Reshaping an antibody against a bacterial transcriptional regulator

The target is a transcriptional regulator from Acidithiobacillus caldus: MKDHVLRAIAHFGSQSALAKATGLSQAAVSKWVRGLDRVSPRSAIAIQRATNGLVTKEQLCPDIFDDASNREDQQGAA

The starting antibody Fv, with heavy (HC) and light (LC) chains each numbered sequentially, is: VH: QVQLVQSGAEVRKPGASVKVSCKASGDTFTNYAYSWVRQAPGQGLEWMGSINPKSGSAAYAQKFQGRVTITADESTSTAYMELSSLRSEDTAIYYCARLDYSRLAYDSWGKGTLVTVSS VL: DIQMTQSPSTLSASIGDRVTITCRASEGIDKFLAWYQQKPGKAPKLLIYKASSLQSGAPSRFSGSGSGTDFTLTISSLQPDDFATYYCQQSFDEVYTFGGGTKLEIK

The predicted pose of the binder on its target:
Amino acid sequence: MKDHVLRAIAHFGSQSALAKATGLSQAAVSKWVRGLDRVSPRSAIAIQRATNGLVTKEQLCPDIFDDASNREDQQGAA
Amino acid sequence: QVQLVQSGAEVRKPGASVKVSCKASGDTFTNYAYSWVRQAPGQGLEWMGSINPKSGSAAYAQKFQGRVTITADESTSTAYMELSSLRSEDTAIYYCARLDYSRLAYDSWGKGTLVTVSS
Amino acid sequence: DIQMTQSPSTLSASIGDRVTITCRASEGIDKFLAWYQQKPGKAPKLLIYKASSLQSGAPSRFSGSGSGTDFTLTISSLQPDDFATYYCQQSFDEVYTFGGGTKLEIK
Repeated sequence: MKDHVLRAIAHFGSQSALAKATGLSQAAVSKWVRGLDRVSPRSAIAIQRATNGLVTKEQLCPDIFDDASNREDQQGAA
Repeated sequence: QVQLVQSGAEVRKPGASVKVSCKASGDTFTNYAYSWVRQAPGQGLEWMGSINPKSGSAAYAQKFQGRVTITADESTSTAYMELSSLRSEDTAIYYCARLDYSRLAYDSWGKGTLVTVSS
Repeated sequence: DIQMTQSPSTLSASIGDRVTITCRASEGIDKFLAWYQQKPGKAPKLLIYKASSLQSGAPSRFSGSGSGTDFTLTISSLQPDDFATYYCQQSFDEVYTFGGGTKLEIK
């Protein structure tokens, strides 16, 4: 989970930029980077959408999403 | 098997605080989140808040923000809920429940702790 | 907080009936909904998670469906053991809100 959060941050350039792009709080992003909290399904979907599928909800929430959307997310990122 | 053993019934006067415990056994304590859910007599289930024992990070329902504090002690595998400024409306059974992260649902529940607030 | 609305609040039915209970979320919650059964004097028991997945040990006559905002719990043929109160709960965000409950009574 943490590695994929870092990839999403790198995509936007900063924790603040990721938070702004997703409508999430910078405090939540900081907690994920520090390993203090898990990414909720709501936040995982927001990050996937904002990164255009480069960071997927399945990567952020392992074993939570177990349907055809895993395949769609990879295709949707194109 | 997972068991959640809660502390015994409590009686308090309005304005006091109460702290309820929930000891987990049977699995690794830090692999799960622990939540508190209350039920007033004849009423439905009301989610209060949750703790991640690994990080100590807690989340609370808006209704209880500022009055409830949820903590965990990894060394004793025990979660705690403290509710302050008690009112008669806080009379309820207080359950602890364990969150299964892969299901995002409560797969284990304590038997509940009755807290009675009366003058 | 996401609000969960259950209906009906009370349902009377006979053994053998097909029973449906509904739950509606105030915003889309994908499939992140659970159903619980509670009998008087007992803690709730998990029946369904992720909208449609049956919990281990739950009877196969229970099924769940829906996604987004509208969800149903179905009991295909009501048994005596099924008279209880049923709660839905969302787990989409950090605050896991319950529905108000549906009390299932013998007719």

All structures and outcomes here are computed predictions, untested by experiment.

The first variant is LC Glu27→Arg/Asp30→Leu. Glu27 forms a salt bridge with target Arg42, while Asp30 grazes target Ile45 and Phe65. Relative to the starting design, predicted binding drops. Leu30 settles against target Ile45 and Asp73, but Arg27 puts a positive charge beside Arg42, probably turning attraction into repulsion.

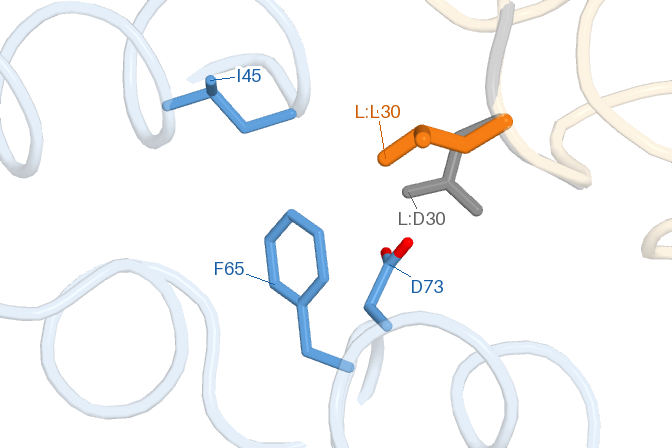
LC Asp30→Leu near target Ile45, Phe65 and Asp73, with the old binder overlaid on the new pose (old side chain gray, new orange, target blue). Throughout, dashed lines are the polar contacts of just the one model drawn; the text counts only contacts that most of the models share.

In HC Tyr101→Trp/LC Asp93→Glu, the original tyrosine lies against target Arg38 and the aspartate pairs with target Arg42. The modelled interface binds better, and this becomes the working design. Trp101 offers Arg38 a broader aromatic face, a plausible source of the gain. Glu93 still touches Arg42 but trades the salt bridge for a hydrogen bond to target Ser40, which LC Glu94 gives up.

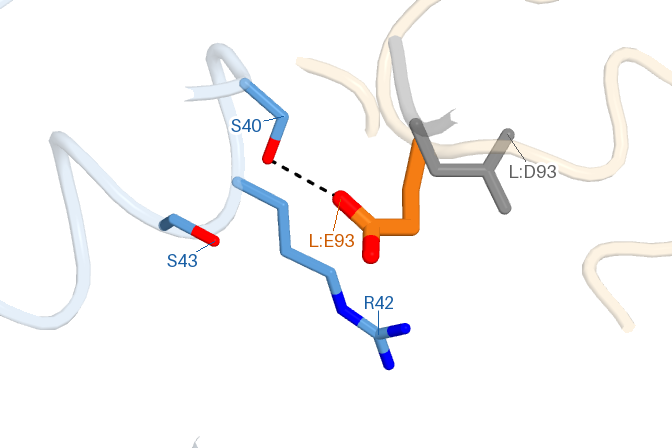
LC Asp93→Glu with target Ser40, Arg42 and Ser43.

Next comes HC Ser55→Trp/Asp100→Thr. Ser55, in CDR-H2, touches target Leu36 and hydrogen-bonds to its backbone, while Asp100 has no steady target contact. Predicted recognition is poorer than in the working design. Trp55 spreads across target Gly35, Leu36 and Asp37, shifting the hydrogen bond to Gly35, and Thr100 remains unengaged. The contacts don't explain the decline.

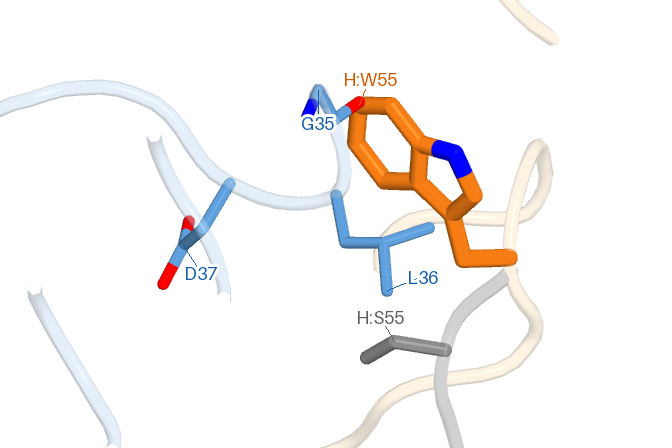
HC Ser55→Trp with target Gly35, Leu36 and Asp37.

HC Asn52→Lys/LC Phe92→Leu alters both chains. Asn52 only brushes target Leu36 and Asp37, whereas Phe92 rests against target Pro41, Arg42 and Ile45, its backbone hydrogen-bonded to that of Arg42. The effect is to reduce predicted binding. Lys52 reaches Asp37 without a salt bridge. Leu92 loses Ile45 and the backbone bond, suggesting it fills this helical patch less well.

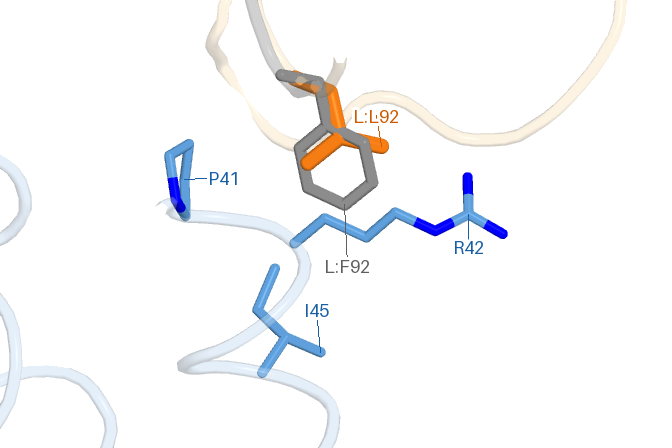
LC Phe92→Leu with target Pro41, Arg42 and Ile45.

HC Asn52→Tyr/Trp101→Glu replaces that same lightly engaged asparagine and the ring against target Arg38. The interface is expected to bind worse. Tyr52 merely skims target Leu36, and Glu101 makes a salt bridge with Arg38. An aromatic face may suit this arginine better than an opposite charge, though Tyr52 could share the blame.

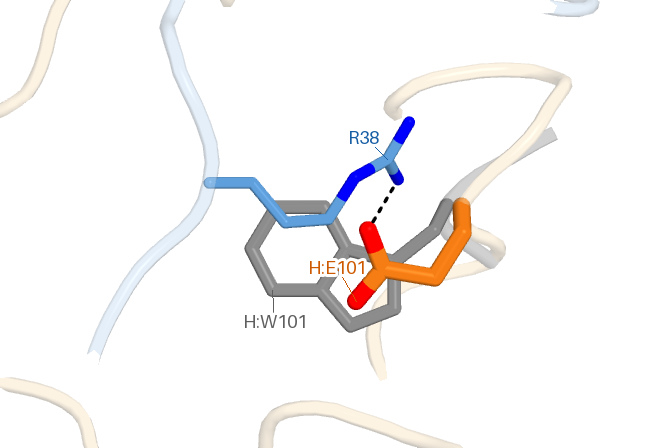
HC Trp101→Glu with target Arg38.

HC Ser55→Trp/LC Phe92→Tyr changes the serine at target Leu36 and the ring on target Pro41, Arg42 and Ile45. Modelled recognition is far poorer. Trp55 touches Leu36 and bonds to the target's Gly35 backbone, while Tyr92 keeps the phenylalanine's contacts. Burying its hydroxyl might be costly, but the contacts leave so large a drop unexplained.

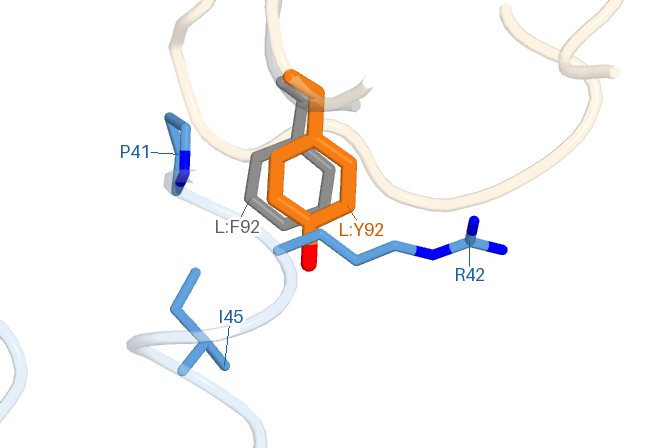
LC Phe92→Tyr with target Pro41, Arg42 and Ile45.

In HC Ser57→Phe/LC Glu27→Lys, the outgoing serine hydrogen-bonds to target Lys31 and the glutamate pairs with target Arg42. Predicted binding falls sharply. Phe57 leans on Lys31 but cannot hydrogen-bond, and Lys27 has no stable partner. Losing polar anchors on both chains probably accounts for it.

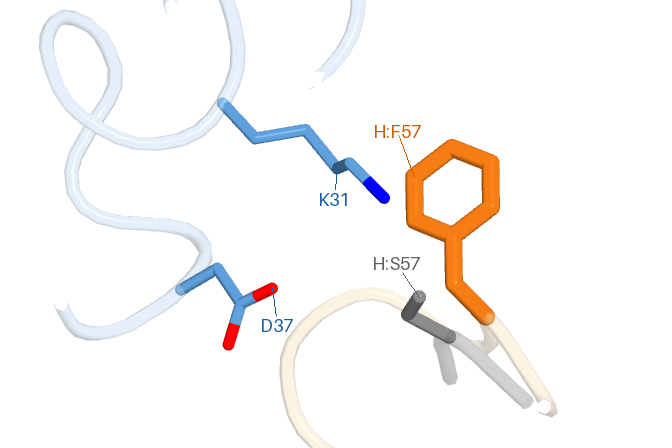
HC Ser57→Phe with target Lys31 and Asp37.

HC Asn52→Lys/Ser55→Trp changes two CDR-H2 neighbors, the asparagine near target Asp37 and the serine bonded to target Leu36. The modelled interface binds far better, making this the working design. Lys52 now forms a salt bridge with Asp37, and Trp55 covers Leu36, Asp37 and Arg38 in the target loop. HC Ser57 also hydrogen-bonds to Asp37. Both changes appeared earlier in losing variants with other partners, so they may depend on each other, perhaps because the ring shelters the charge pair.

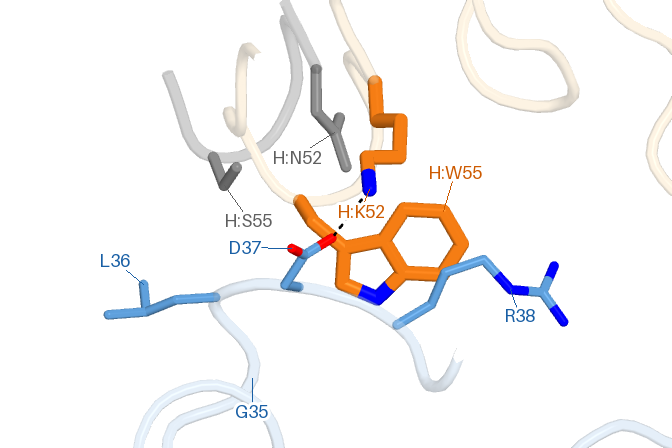
HC Asn52→Lys/Ser55→Trp with target Gly35, Leu36, Asp37 and Arg38.

HC Asp100→Thr/LC Glu93→Asp replaces an unengaged aspartate and the glutamate touching target Ser40 and Arg42. This does essentially nothing to predicted binding, so the working design stays. Thr100 finds no steady partner, and Asp93 swaps the Ser40 hydrogen bond for a salt bridge with Arg42, apparently an even trade.

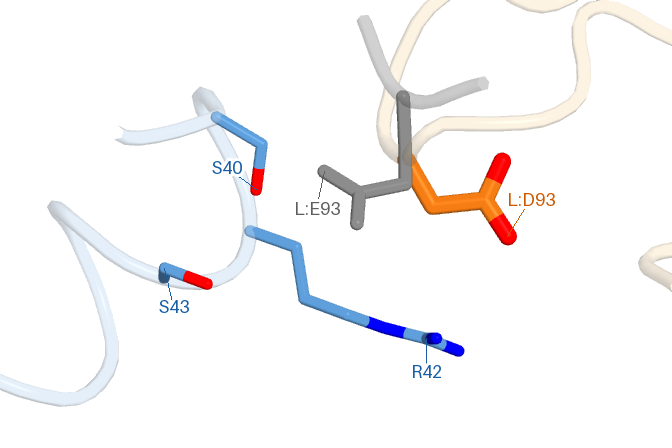
LC Glu93→Asp with target Ser40, Arg42 and Ser43.

LC Glu27→Arg/Phe32→Pro changes the partner of target Arg42 and a CDR-L1 ring nestled against target Pro41, Ile64 and Phe65. The interface is predicted to bind far worse. Arg27 makes no lasting contact, Pro32 misses Phe65, and the antibody shifts, costing HC Trp55 and Ser57 their hold on target Asp37. The lost ring and salt bridge probably helped seat the whole binder.

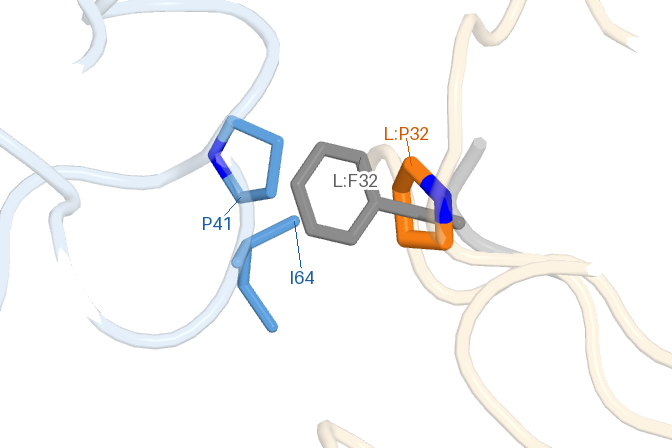
LC Phe32→Pro near target Pro41 and Ile64, with the old binder overlaid on the new pose.

LC Phe32→Lys/Phe92→Ile replaces both rings around target Pro41, which between them also reach Arg42, Ile45, Ile64 and Phe65. Computed recognition is far poorer. The complex is too uncertain to read new contacts from, but a charge and a smaller branched side chain are probably poor matches for this largely hydrophobic surface.

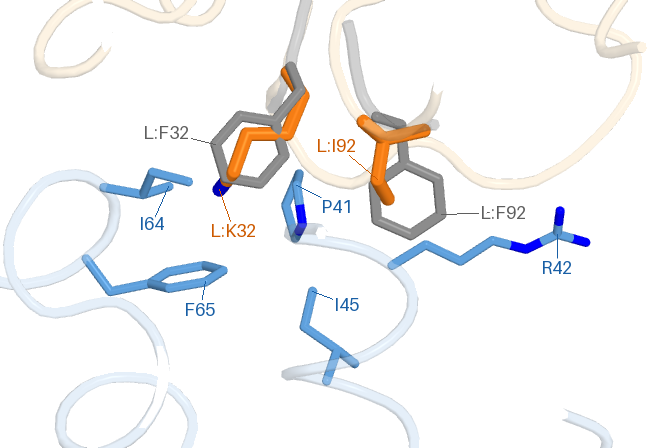
LC Phe32→Lys/Phe92→Ile overlaid on the earlier design's pose, with target Pro41, Arg42, Ile45, Ile64 and Phe65.

LC Glu93→Asp/Val95→Pro changes the glutamate at target Ser40 and Arg42 and a CDR-L3 valine with no steady contact. Predicted binding is about the same, and neither change is kept. Asp93 again pairs with Arg42, while Pro95 stays unengaged. Either acid seems to serve, hinting that HC Trp101 supplied the earlier gain it shared with LC Glu93.

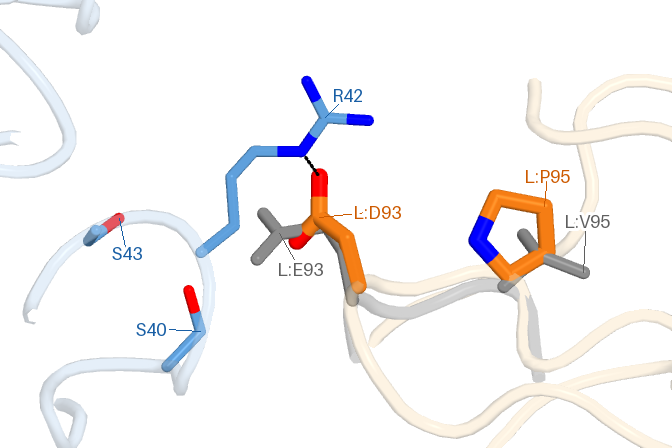
LC Glu93→Asp/Val95→Pro with target Ser40, Arg42 and Ser43.

In HC Ser102→Thr/LC Glu27→Tyr, the original serine grazes target Asp63 and the glutamate pairs with target Arg42. The modelled interface binds worse. Thr102 only brushes target Asp63 and Ile64. Tyr27 hydrogen-bonds to Arg42, and LC Glu93 leaves target Ser40 to take over the salt bridge. A neutral partner at LC 27 seems an incomplete substitute for an acid.

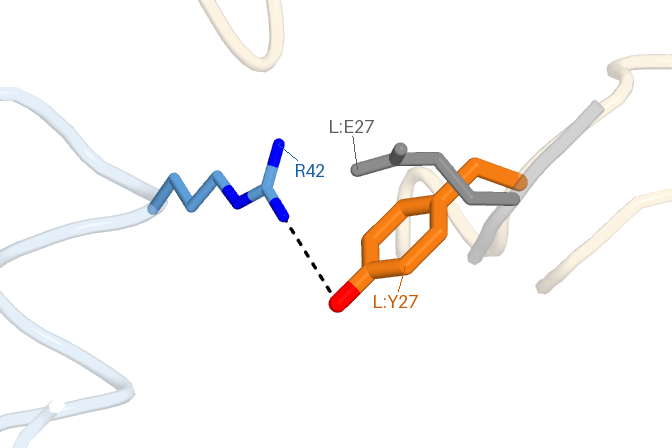
LC Glu27→Tyr with target Arg42.

LC Glu27→Arg/Phe92→Thr changes two partners of target Arg42, the acid and the ring that also covers target Pro41 and Ile45. Predicted recognition is far poorer. Arg27 sits near Arg42's like charge, and Thr92 keeps the backbone hydrogen bond but none of the packing. Repulsion and lost hydrophobic contact probably add up, even though LC Glu93 again pairs with Arg42.

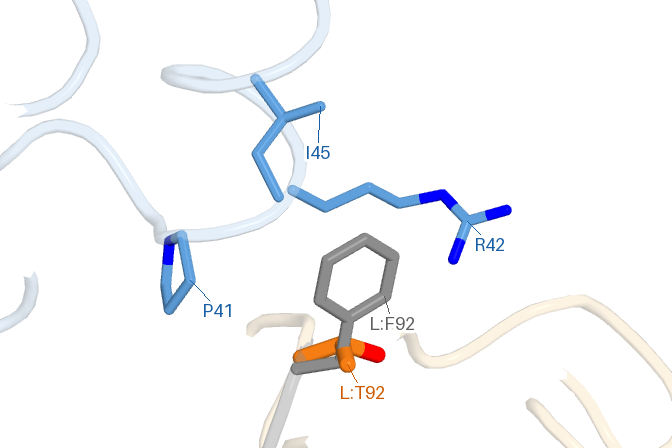
LC Phe92→Thr with target Pro41, Arg42 and Ile45.

HC Ser57→Arg/Trp101→Tyr replaces the serine bonded to target Asp37 and the tryptophan against target Arg38. Predicted binding drops steeply. Tyr101 still meets Arg38 with its smaller ring. Arg57 bonds to the target's Leu36 backbone but crowds the positive target Lys31, and both it and HC Trp55 lose Asp37. Disruption around that aspartate is a likely contributor.

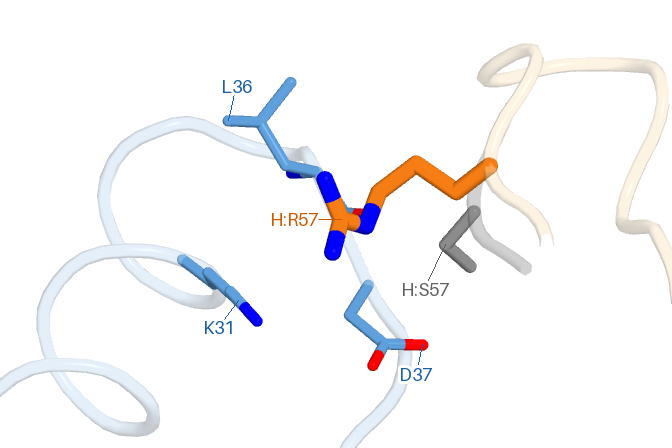
HC Ser57→Arg with target Lys31, Leu36 and Asp37.

The best design carries HC Asn52→Lys/Ser55→Trp/Tyr101→Trp and LC Asp93→Glu, and is predicted to bind far better than the start, with a confidently modelled interface: VH: QVQLVQSGAEVRKPGASVKVSCKASGDTFTNYAYSWVRQAPGQGLEWMGSIKPKWGSAAYAQKFQGRVTITADESTSTAYMELSSLRSEDTAIYYCARLDWSRLAYDSWGKGTLVTVSS VL: DIQMTQSPSTLSASIGDRVTITCRASEGIDKFLAWYQQKPGKAPKLLIYKASSLQSGAPSRFSGSGSGTDFTLTISSLQPDDFATYYCQQSFEEVYTFGGGTKLEIK

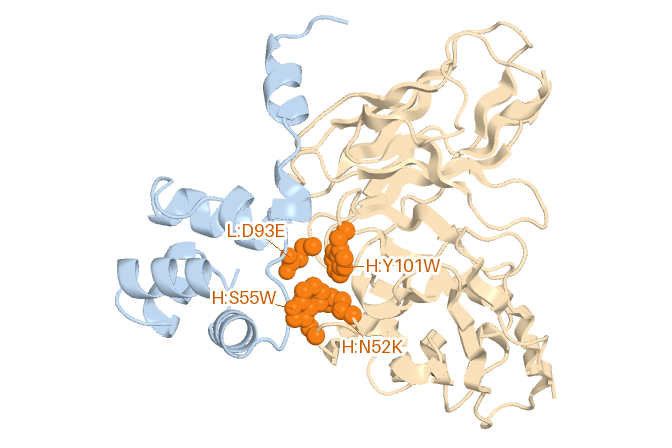
The final complex, with the target pale blue, the binder pale orange and side chains that differ from the start as orange spheres.

Although no change was tested alone, the predictions favor a consistent recipe. On the target's helices, they favor LC Phe32 and Phe92 around Pro41, Ile45, Ile64 and Phe65, supported by the unvaried HC Leu104 and LC Lys50 at Ile64. Target Arg42 appears to want an acid at LC 27, while either Asp or Glu serves at LC 93.

On the target's Leu36 to Arg38 loop, the predictions favor HC Lys52 and Trp55 together, a small hydrogen-bonding serine at HC 57, and a broad ring at HC 101. They argue against positive charges near target Arg42 or Lys31, bulk at HC 57, replacing either LC phenylalanine, and introducing HC Trp55 without Lys52.